# Side-chain swaps in a minibinder for a Streptomyces sigma-70 domain protein

The target is an RNA polymerase sigma-70 region 2 domain-containing protein from Streptomyces.

Target sequence, possibly a single domain: MSTVSERREAPSLDEPPIDVELIGDSTETALVMQLGTSTREDVNTRTPILIGHLQQLLAEELGADKDETVRRLFHEAYRLLDLKTRPAPDATTFAAYMFMGEVASLTRRFLWVYTQRSRTGVA

Starting minibinder: SAAARAALRARLVAQTKKVVKYRRTLRKIADSLGDQVVEMQKEIAAGGGDDEEAIAAAEEVFQKLVSIVAVYNKARDKRDRLFEKIYLVSQ

Structure prediction before any mutation:
């Protein structure tokens, strides 16, 4: 009686490398933008990029099962990215700018969690 | 140290509450100012009033919003720096 046991594997919690510099630059660029000098076009261009960065980090194993602070970040991310929460297409530039900043700020916090885990060597 | 981390977490909680409060207040102010801008635009479209005066009033309202958002941005960034410090202190 033989069993094929090589196919059951633990989920990979460490995905391919996150481009920390790219994400850091993208979030910093958005976070230094000021409402008074921001164009709607810039906000519309940057926001999807930031959402993509956040989604990459959400796919990483960040220890949410053992860290309440990280768990709260995940809940915040799911709420923020809910389609009902996002600015409507006819929303003001103010609303779109504020949303972009929220995504960028949250992405920055996720990035710091990610880099902390890499630096401590917690594998 | 555990004591240093606990102090930073308490500061993070307090600053996070401040950010939430500023965002809520900012949204209310922005909604009120947005309503004022819409009313001014209706006056201009109807051909009433002084266009230069209405434009100046709308710009003043917008600059008020810009200033308040700048205060919010500083509070947000302070919260994020506290968050970062918690992870650095554990080194």
């Amino acid at each position: 009686m033989s069993t094929v046991s090589e196919r059951r594997e633990a989920p990979s919690l460490d995905e391919p490398p996150i481009d920390v510099e790219l994400i850091g630059d993208s979030t910093e660029t958005a976070l230094v933008m000021q409402l008074g000098t921001s164009t709607r076009e810039d906000v519309n261009t940057r926001t999807p990029i930031l959402i993509g960065h956040l989604q990459q980090l959400l796919a990483e194993e960040l220890g949410a099962d053992k860290d309440e602070t990280v768990r709260r970040l995940f809940h915040e991310a799911y709420r923020l990215l809910d389609l009902k929460t996002r600015p409507a297409p006819d929303a003001t530039t103010f609303a779109a700018y504020m949303f972009m900043g929220e995504v960028a700020s949250l992405t920055r916090r996720f990035l710091w969690v990610y880099t902390q885990r890499s630096r401590t060597g917690v594998a | 140290s555990a004591a240093a981390r606990a102090a930073l977490r308490a500061r993070l909680v307090a600053q996070t509450k401040k950010v939430v409060k500023y965002r809520r207040t900012l949204r209310k102010i922005a909604d009120s100012l947005g309503d004022q801008v819409v009313e001014m635009q209706k006056e201009i479209a109807a051909g009433g009033g002084d266009d230069e005066e209405a434009i100046a009033a709308a710009e003043e309202v917008f600059q008020k919003l810009v200033s308040i958002v700048a205060v919010y941005n500083k509070a947000r960034d302070k919260r994020d720096r506290l968050f970062e410090k918690i992870y650095l202190v554990s080194q």

Every structure and binding effect here is computed rather than measured.

## 1. L65V+D77Q

Which way does predicted binding move with L65V+D77Q? It stays about level, so the starting design remains the baseline.

Both swaps sit on the binder's second helix. The shorter V65 still touches target F94 but no longer reaches L35, and neutral Q77 gives up a salt bridge to target R108. A new hydrogen bond from binder Y72 to target E102 may help offset those losses.

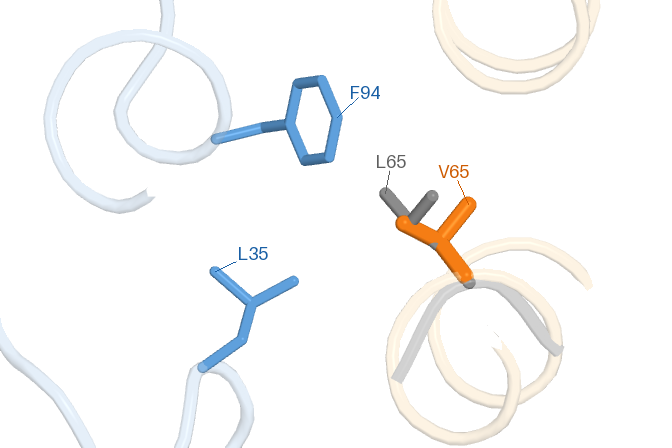
L65V beside target L35 and F94, with the old side chain gray, the new one orange and target residues blue. Dashes in these pictures mark polar contacts in a single prediction; the text follows the consensus of the predictions, so the two can differ.

## 2. F83N+Y87N

How does F83N+Y87N compare with the baseline? It is predicted to bind far worse and is dropped.

Late in the second helix, binder F83 nestles among target T69, L73, R109 and V113, while Y87 lies against target V113 and Q116. N83 holds no lasting contact, and N87 touches target W112 instead. Small polar amides probably cannot cover this largely nonpolar patch as the rings do.

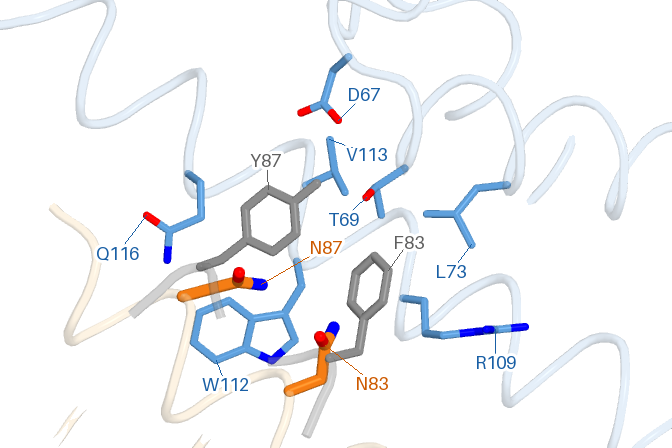
F83N+Y87N with target residues including T69, L73, W112 and V113.

## 3. V38E+E84Q

Is V38E+E84Q a gain, a loss or neutral? It is a predicted gain and becomes the baseline.

Position 38, on the binder's first helix, has no stable target contact before or after. Q84 rests against target W112 just as E84 did, and binder Y87 picks up target V70. A neutral amide may suit the tryptophan's surroundings better than a charge, but neither swap can be credited alone.

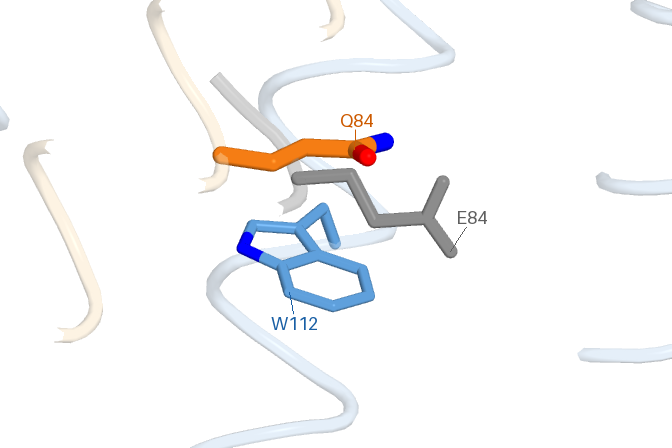
E84Q beside target W112.

## 4. F62D+D77N

Should we expect F62D+D77N to improve the binder? No, binding is expected to decline, and the baseline stands.

On the second helix, F62 lies against target G36, a contact aspartate does not keep. N77 trades the salt bridge with target R108 for a hydrogen bond. Either the lost packing or the lost charge pairing could be responsible.

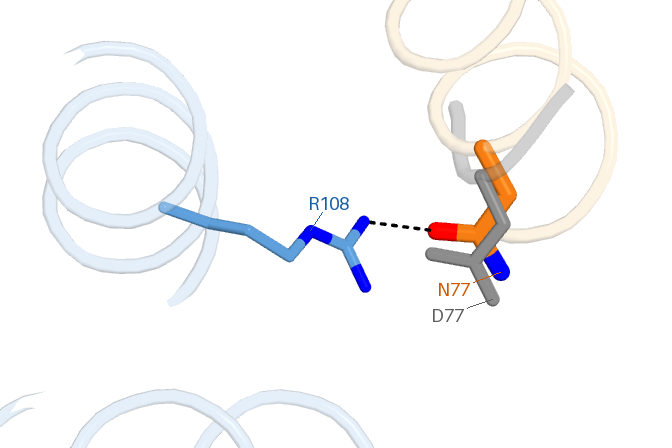
D77N beside target R108.

## 5. F83H+Q84V

Where does F83H+Q84V take binding? The prediction is essentially flat, so neither swap is kept.

Binder H83 retains target T69, L73 and R109, adding a hydrogen bond to R109 while losing V113. V84 touches target R109 as well as W112. Histidine's ring seems to preserve much of the packing that asparagine gave up in step 2.

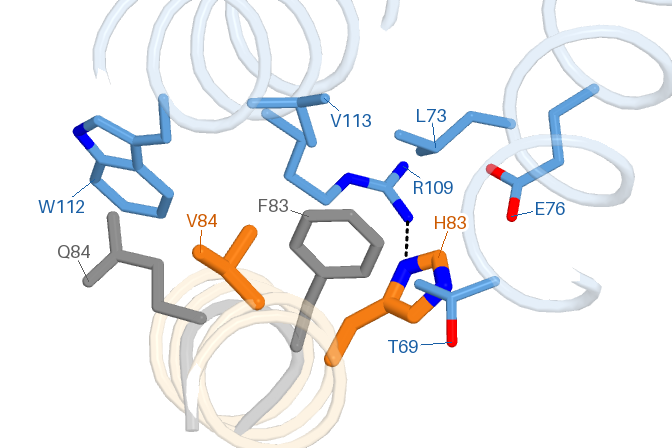
F83H+Q84V with target residues including T69, L73, R109 and W112.

## 6. D35A+F62D

How does D35A+F62D fare against the baseline? It is predicted to bind better, and both swaps join V38E+E84Q.

Neither A35, on the first helix, nor D62 settles against the target. Elsewhere, binder R27 and V69 gain target M98 and binder E38 reaches target T92, while binder L26 loses target F94 and M98. The first helix may be seating differently. F62D also appeared in step 4's decline, so the accompanying swap evidently matters.

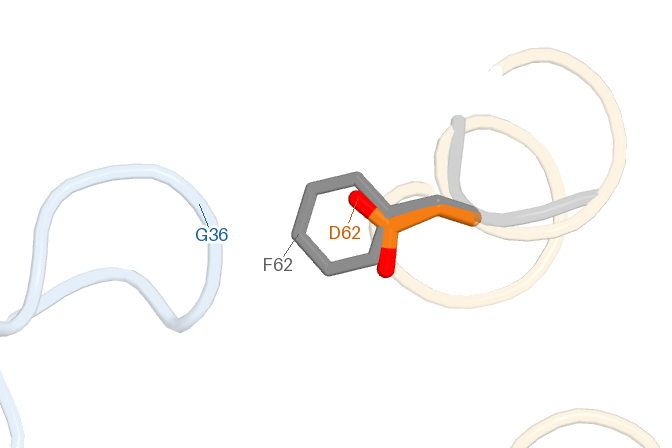
F62D beside target G36.

## 7. V20E+D77N

Does V20E+D77N count as a gain, a loss or neither? It is a large predicted loss and is discarded.

E20, on the first helix, forms a new salt bridge to target R79, while N77 reduces the one with target R108 to a hydrogen bond. The contacts just gained with target M98 and T92 disappear. The added charge pair apparently cannot make up for these changes.

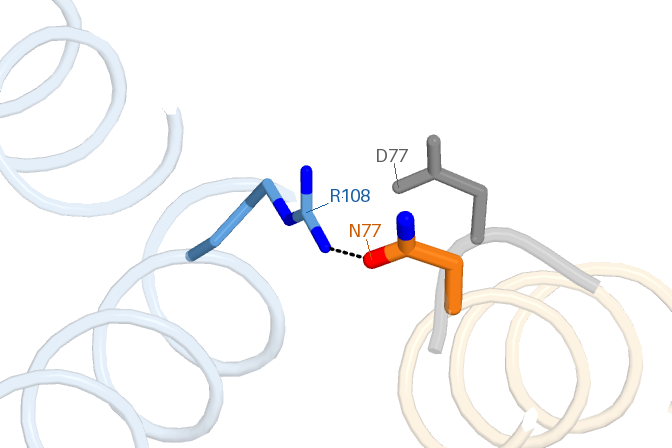
D77N with target R108.

## 8. K28S+D77N

Would K28S+D77N strengthen binding? No, a steep decline is predicted, so the baseline holds.

First-helix position 28 has no regular target partner as lysine or serine. N77 again offers target R108 a hydrogen bond without a countercharge, and neighboring binder R76 loses target L31. The recurrence of D77N in weaker designs makes it the likelier cause.

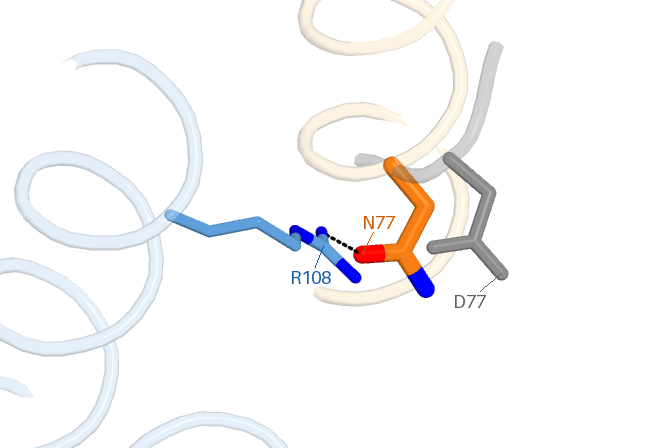
Target R108 and the D77N swap.

## 9. A70S+D77N

In which direction does A70S+D77N push binding? Sharply downward in the prediction, and the pair is set aside.

S70 adds a hydroxyl to the second helix without engaging the target. Along with the salt bridge at position 77, the binder loses the packing of R27 and V69 against target M98. Any disturbance thus seems to reach beyond the swapped residues.

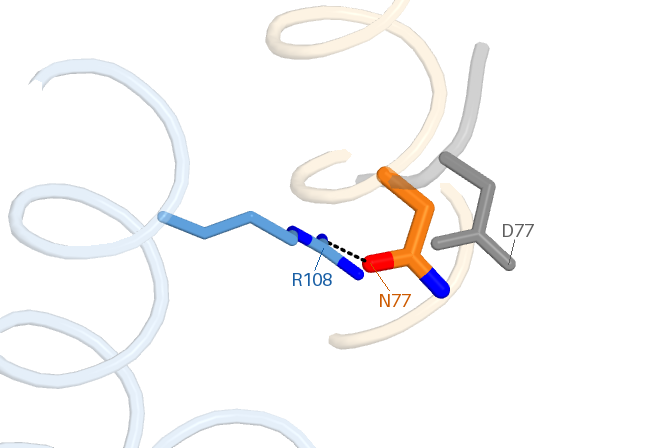
Close-up of D77N and target R108.

## 10. E52P+D77N

How does E52P+D77N measure up to the baseline? Its predicted binding falls far short, and it is not kept.

Binder position 52 makes no lasting target contact either way, but proline lacks a backbone NH and could destabilize the second helix. That possible cost cannot be separated from N77's loss of charge pairing with target R108.

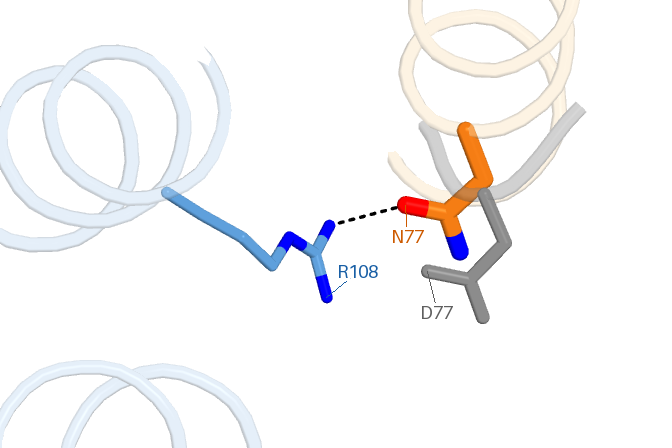
D77N next to target R108.

## 11. I68V+D77N

Is I68V+D77N helpful, harmful or neutral? It is predicted to be very harmful, leaving the baseline unchanged.

I68V merely trims a second-helix side chain with no persistent target contact, so suspicion again falls on D77N. Yet glutamine also broke the salt bridge to target R108 in step 1, in an earlier design, with no overall penalty. Lost charge alone therefore doesn't explain the pattern; asparagine's poorer fit to helices may contribute.

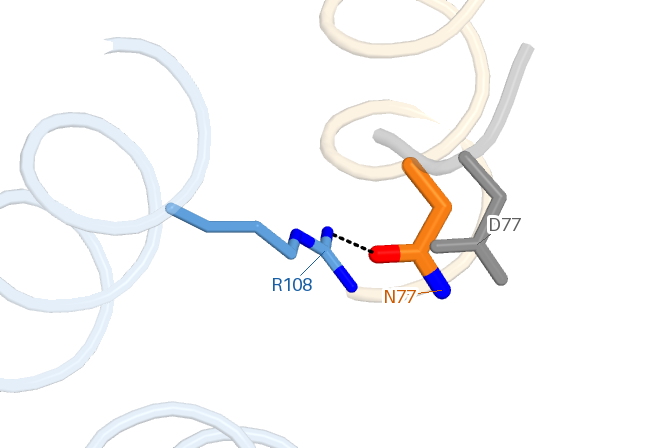
The D77N swap near target R108.

## 12. A30V+I86Q

Can we expect an improvement from A30V+I86Q? No, modelled binding is much weaker, and both swaps are dropped.

V30, on the first helix, keeps alanine's contact with target F94. On the second, Q86 leans on target T69, which isoleucine only grazed. However, binder L65 loses target F94, and binder R9 loses its hydrogen bond to target T69. Each new side chain may be displacing a useful neighbor.

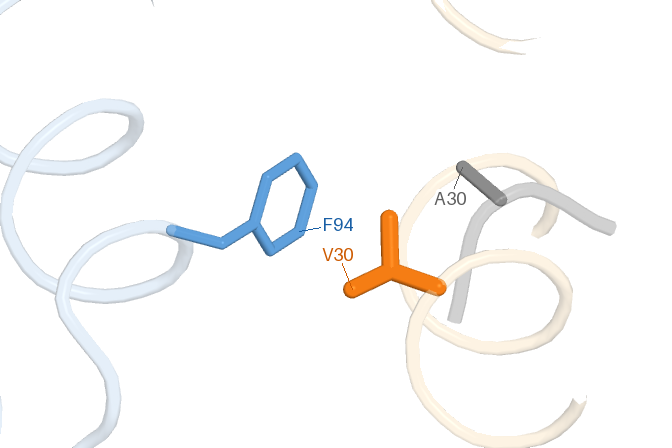
A30V beside target F94, with the old binder superimposed on the new pose.

## 13. N73T+F83S

Which way does binding shift with N73T+F83S? It is predicted to fall steeply, so the baseline stays.

In the middle of the second helix, T73 drops asparagine's hydrogen bond to target Y97. S83 only brushes target T69 and R109, where phenylalanine also covered L73, W112 and V113. As in step 2, a small polar residue probably leaves this patch underfilled, though the lost hydrogen bond may matter too.

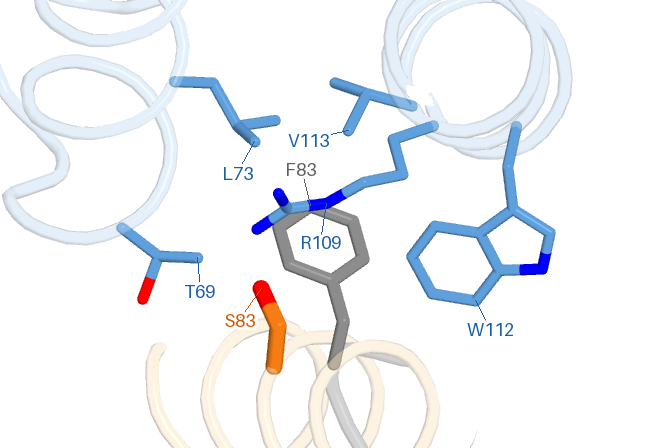
F83S with target T69, L73, R109, W112 and V113.

## 14. Y72L+Y87W

Where does Y72L+Y87W stand relative to the baseline? Far below it in predicted binding, and the pair is discarded.

Binder Y72 both packs against target M98 and hydrogen-bonds to E102; leucine has no hydroxyl and hardly reaches M98. The bulkier W87 keeps target W112, V113 and Q116 but exchanges V70 for R117. Tyrosine's particular shape and polar tip may matter at either position.

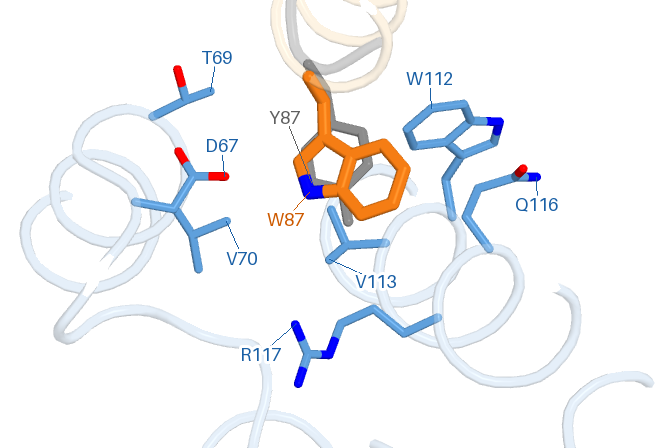
Y87W with target residues including V70, W112, V113, Q116 and R117.

## 15. R79N+L88I

Is R79N+L88I a gain, a loss or a draw? It is a predicted draw and is not carried forward.

Binder R79 hydrogen-bonds to target S105 but sits near the similarly positive target R109. N79 gives up that bond, removes the like-charge pairing and makes a backbone hydrogen bond with R109, changes that plausibly cancel. Farther along the second helix, I88 preserves leucine's contact with target W112.

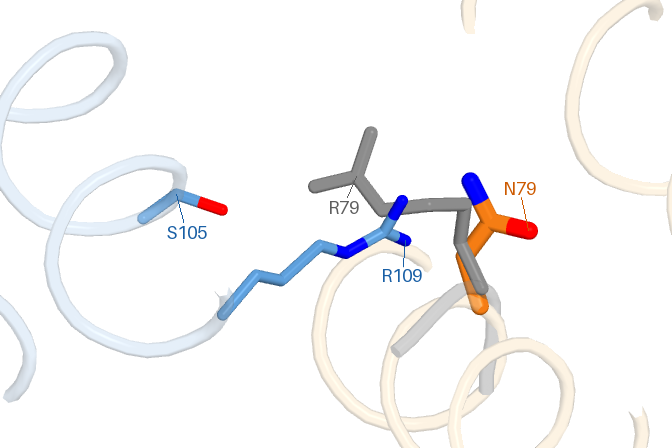
R79N beside target S105 and R109.

## 16. V66T+Q84W

Should V66T+Q84W make a better binder? No, a large decline is expected, and the baseline is retained.

Binder V66 sits against target L35 and G36, whereas the similarly sized but polar threonine only skims G36. W84 extends from target W112 onto V113 and Q116. The hydroxyl may suit its nonpolar site poorly, or the large ring may shift the binder; this step cannot tell which.

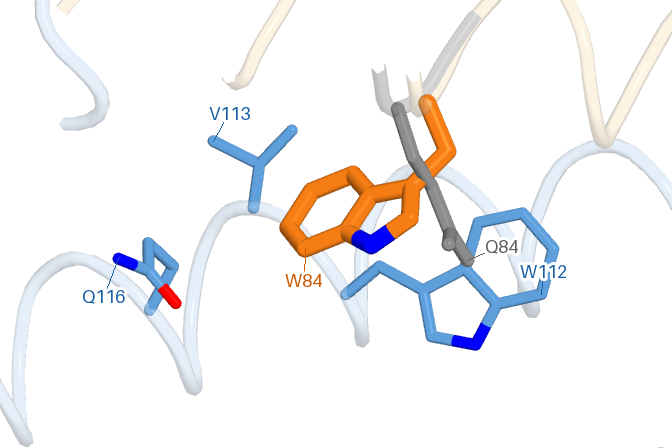
Q84W with target W112, V113 and Q116.

## The resulting design

The best design carries D35A+V38E+F62D+E84Q, from steps 3 and 6, and is predicted to bind far better than the start, with a confidently modelled interface.

Final sequence: SAAARAALRARLVAQTKKVVKYRRTLRKIADSLGAQVEEMQKEIAAGGGDDEEAIAAAEEVDQKLVSIVAVYNKARDKRDRLFQKIYLVSQ

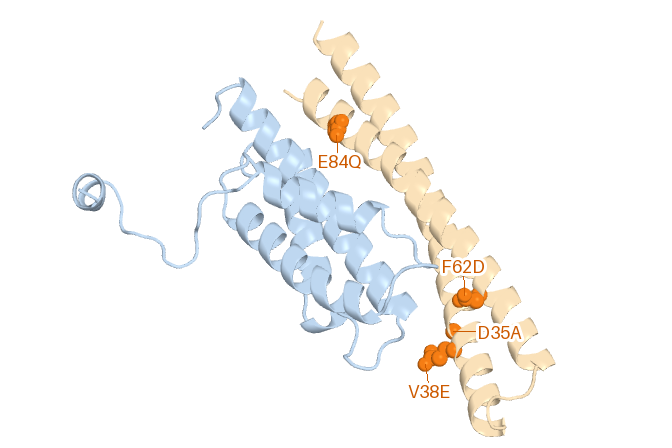
The final complex, with the target pale blue, the binder pale orange and changed side chains as orange spheres.

## What this target wants from a binder

The predictions favor a second helix with nonpolar packing at both ends of its binding face. At one end, binder L65, V66 and V69 cover the target surface around L35, F94 and M98. At the other, rings at binder 83 and 87 cover target T69, L73, W112 and V113. Histidine appears tolerable at 83, and neutral glutamine suits 84.

Between these patches, the favored design pairs binder Y72 with target E102, binder N73 with target Y97, and the acidic binder D77 and D80 with the target's R108 and R109. Binder positions 79 and 88 look more forgiving. The first helix adds support through R27, a small A30 and E38, while A35 and D62 accompany a gain without steady contacts of their own.

The predictions argue most consistently against asparagine at binder 77 and small polar residues at 83. They also suggest caution with extra bulk at 30, 84 or 87, polarity at 66 and leucine at 72. Because every swap came with a partner, each of these preferences remains an inference.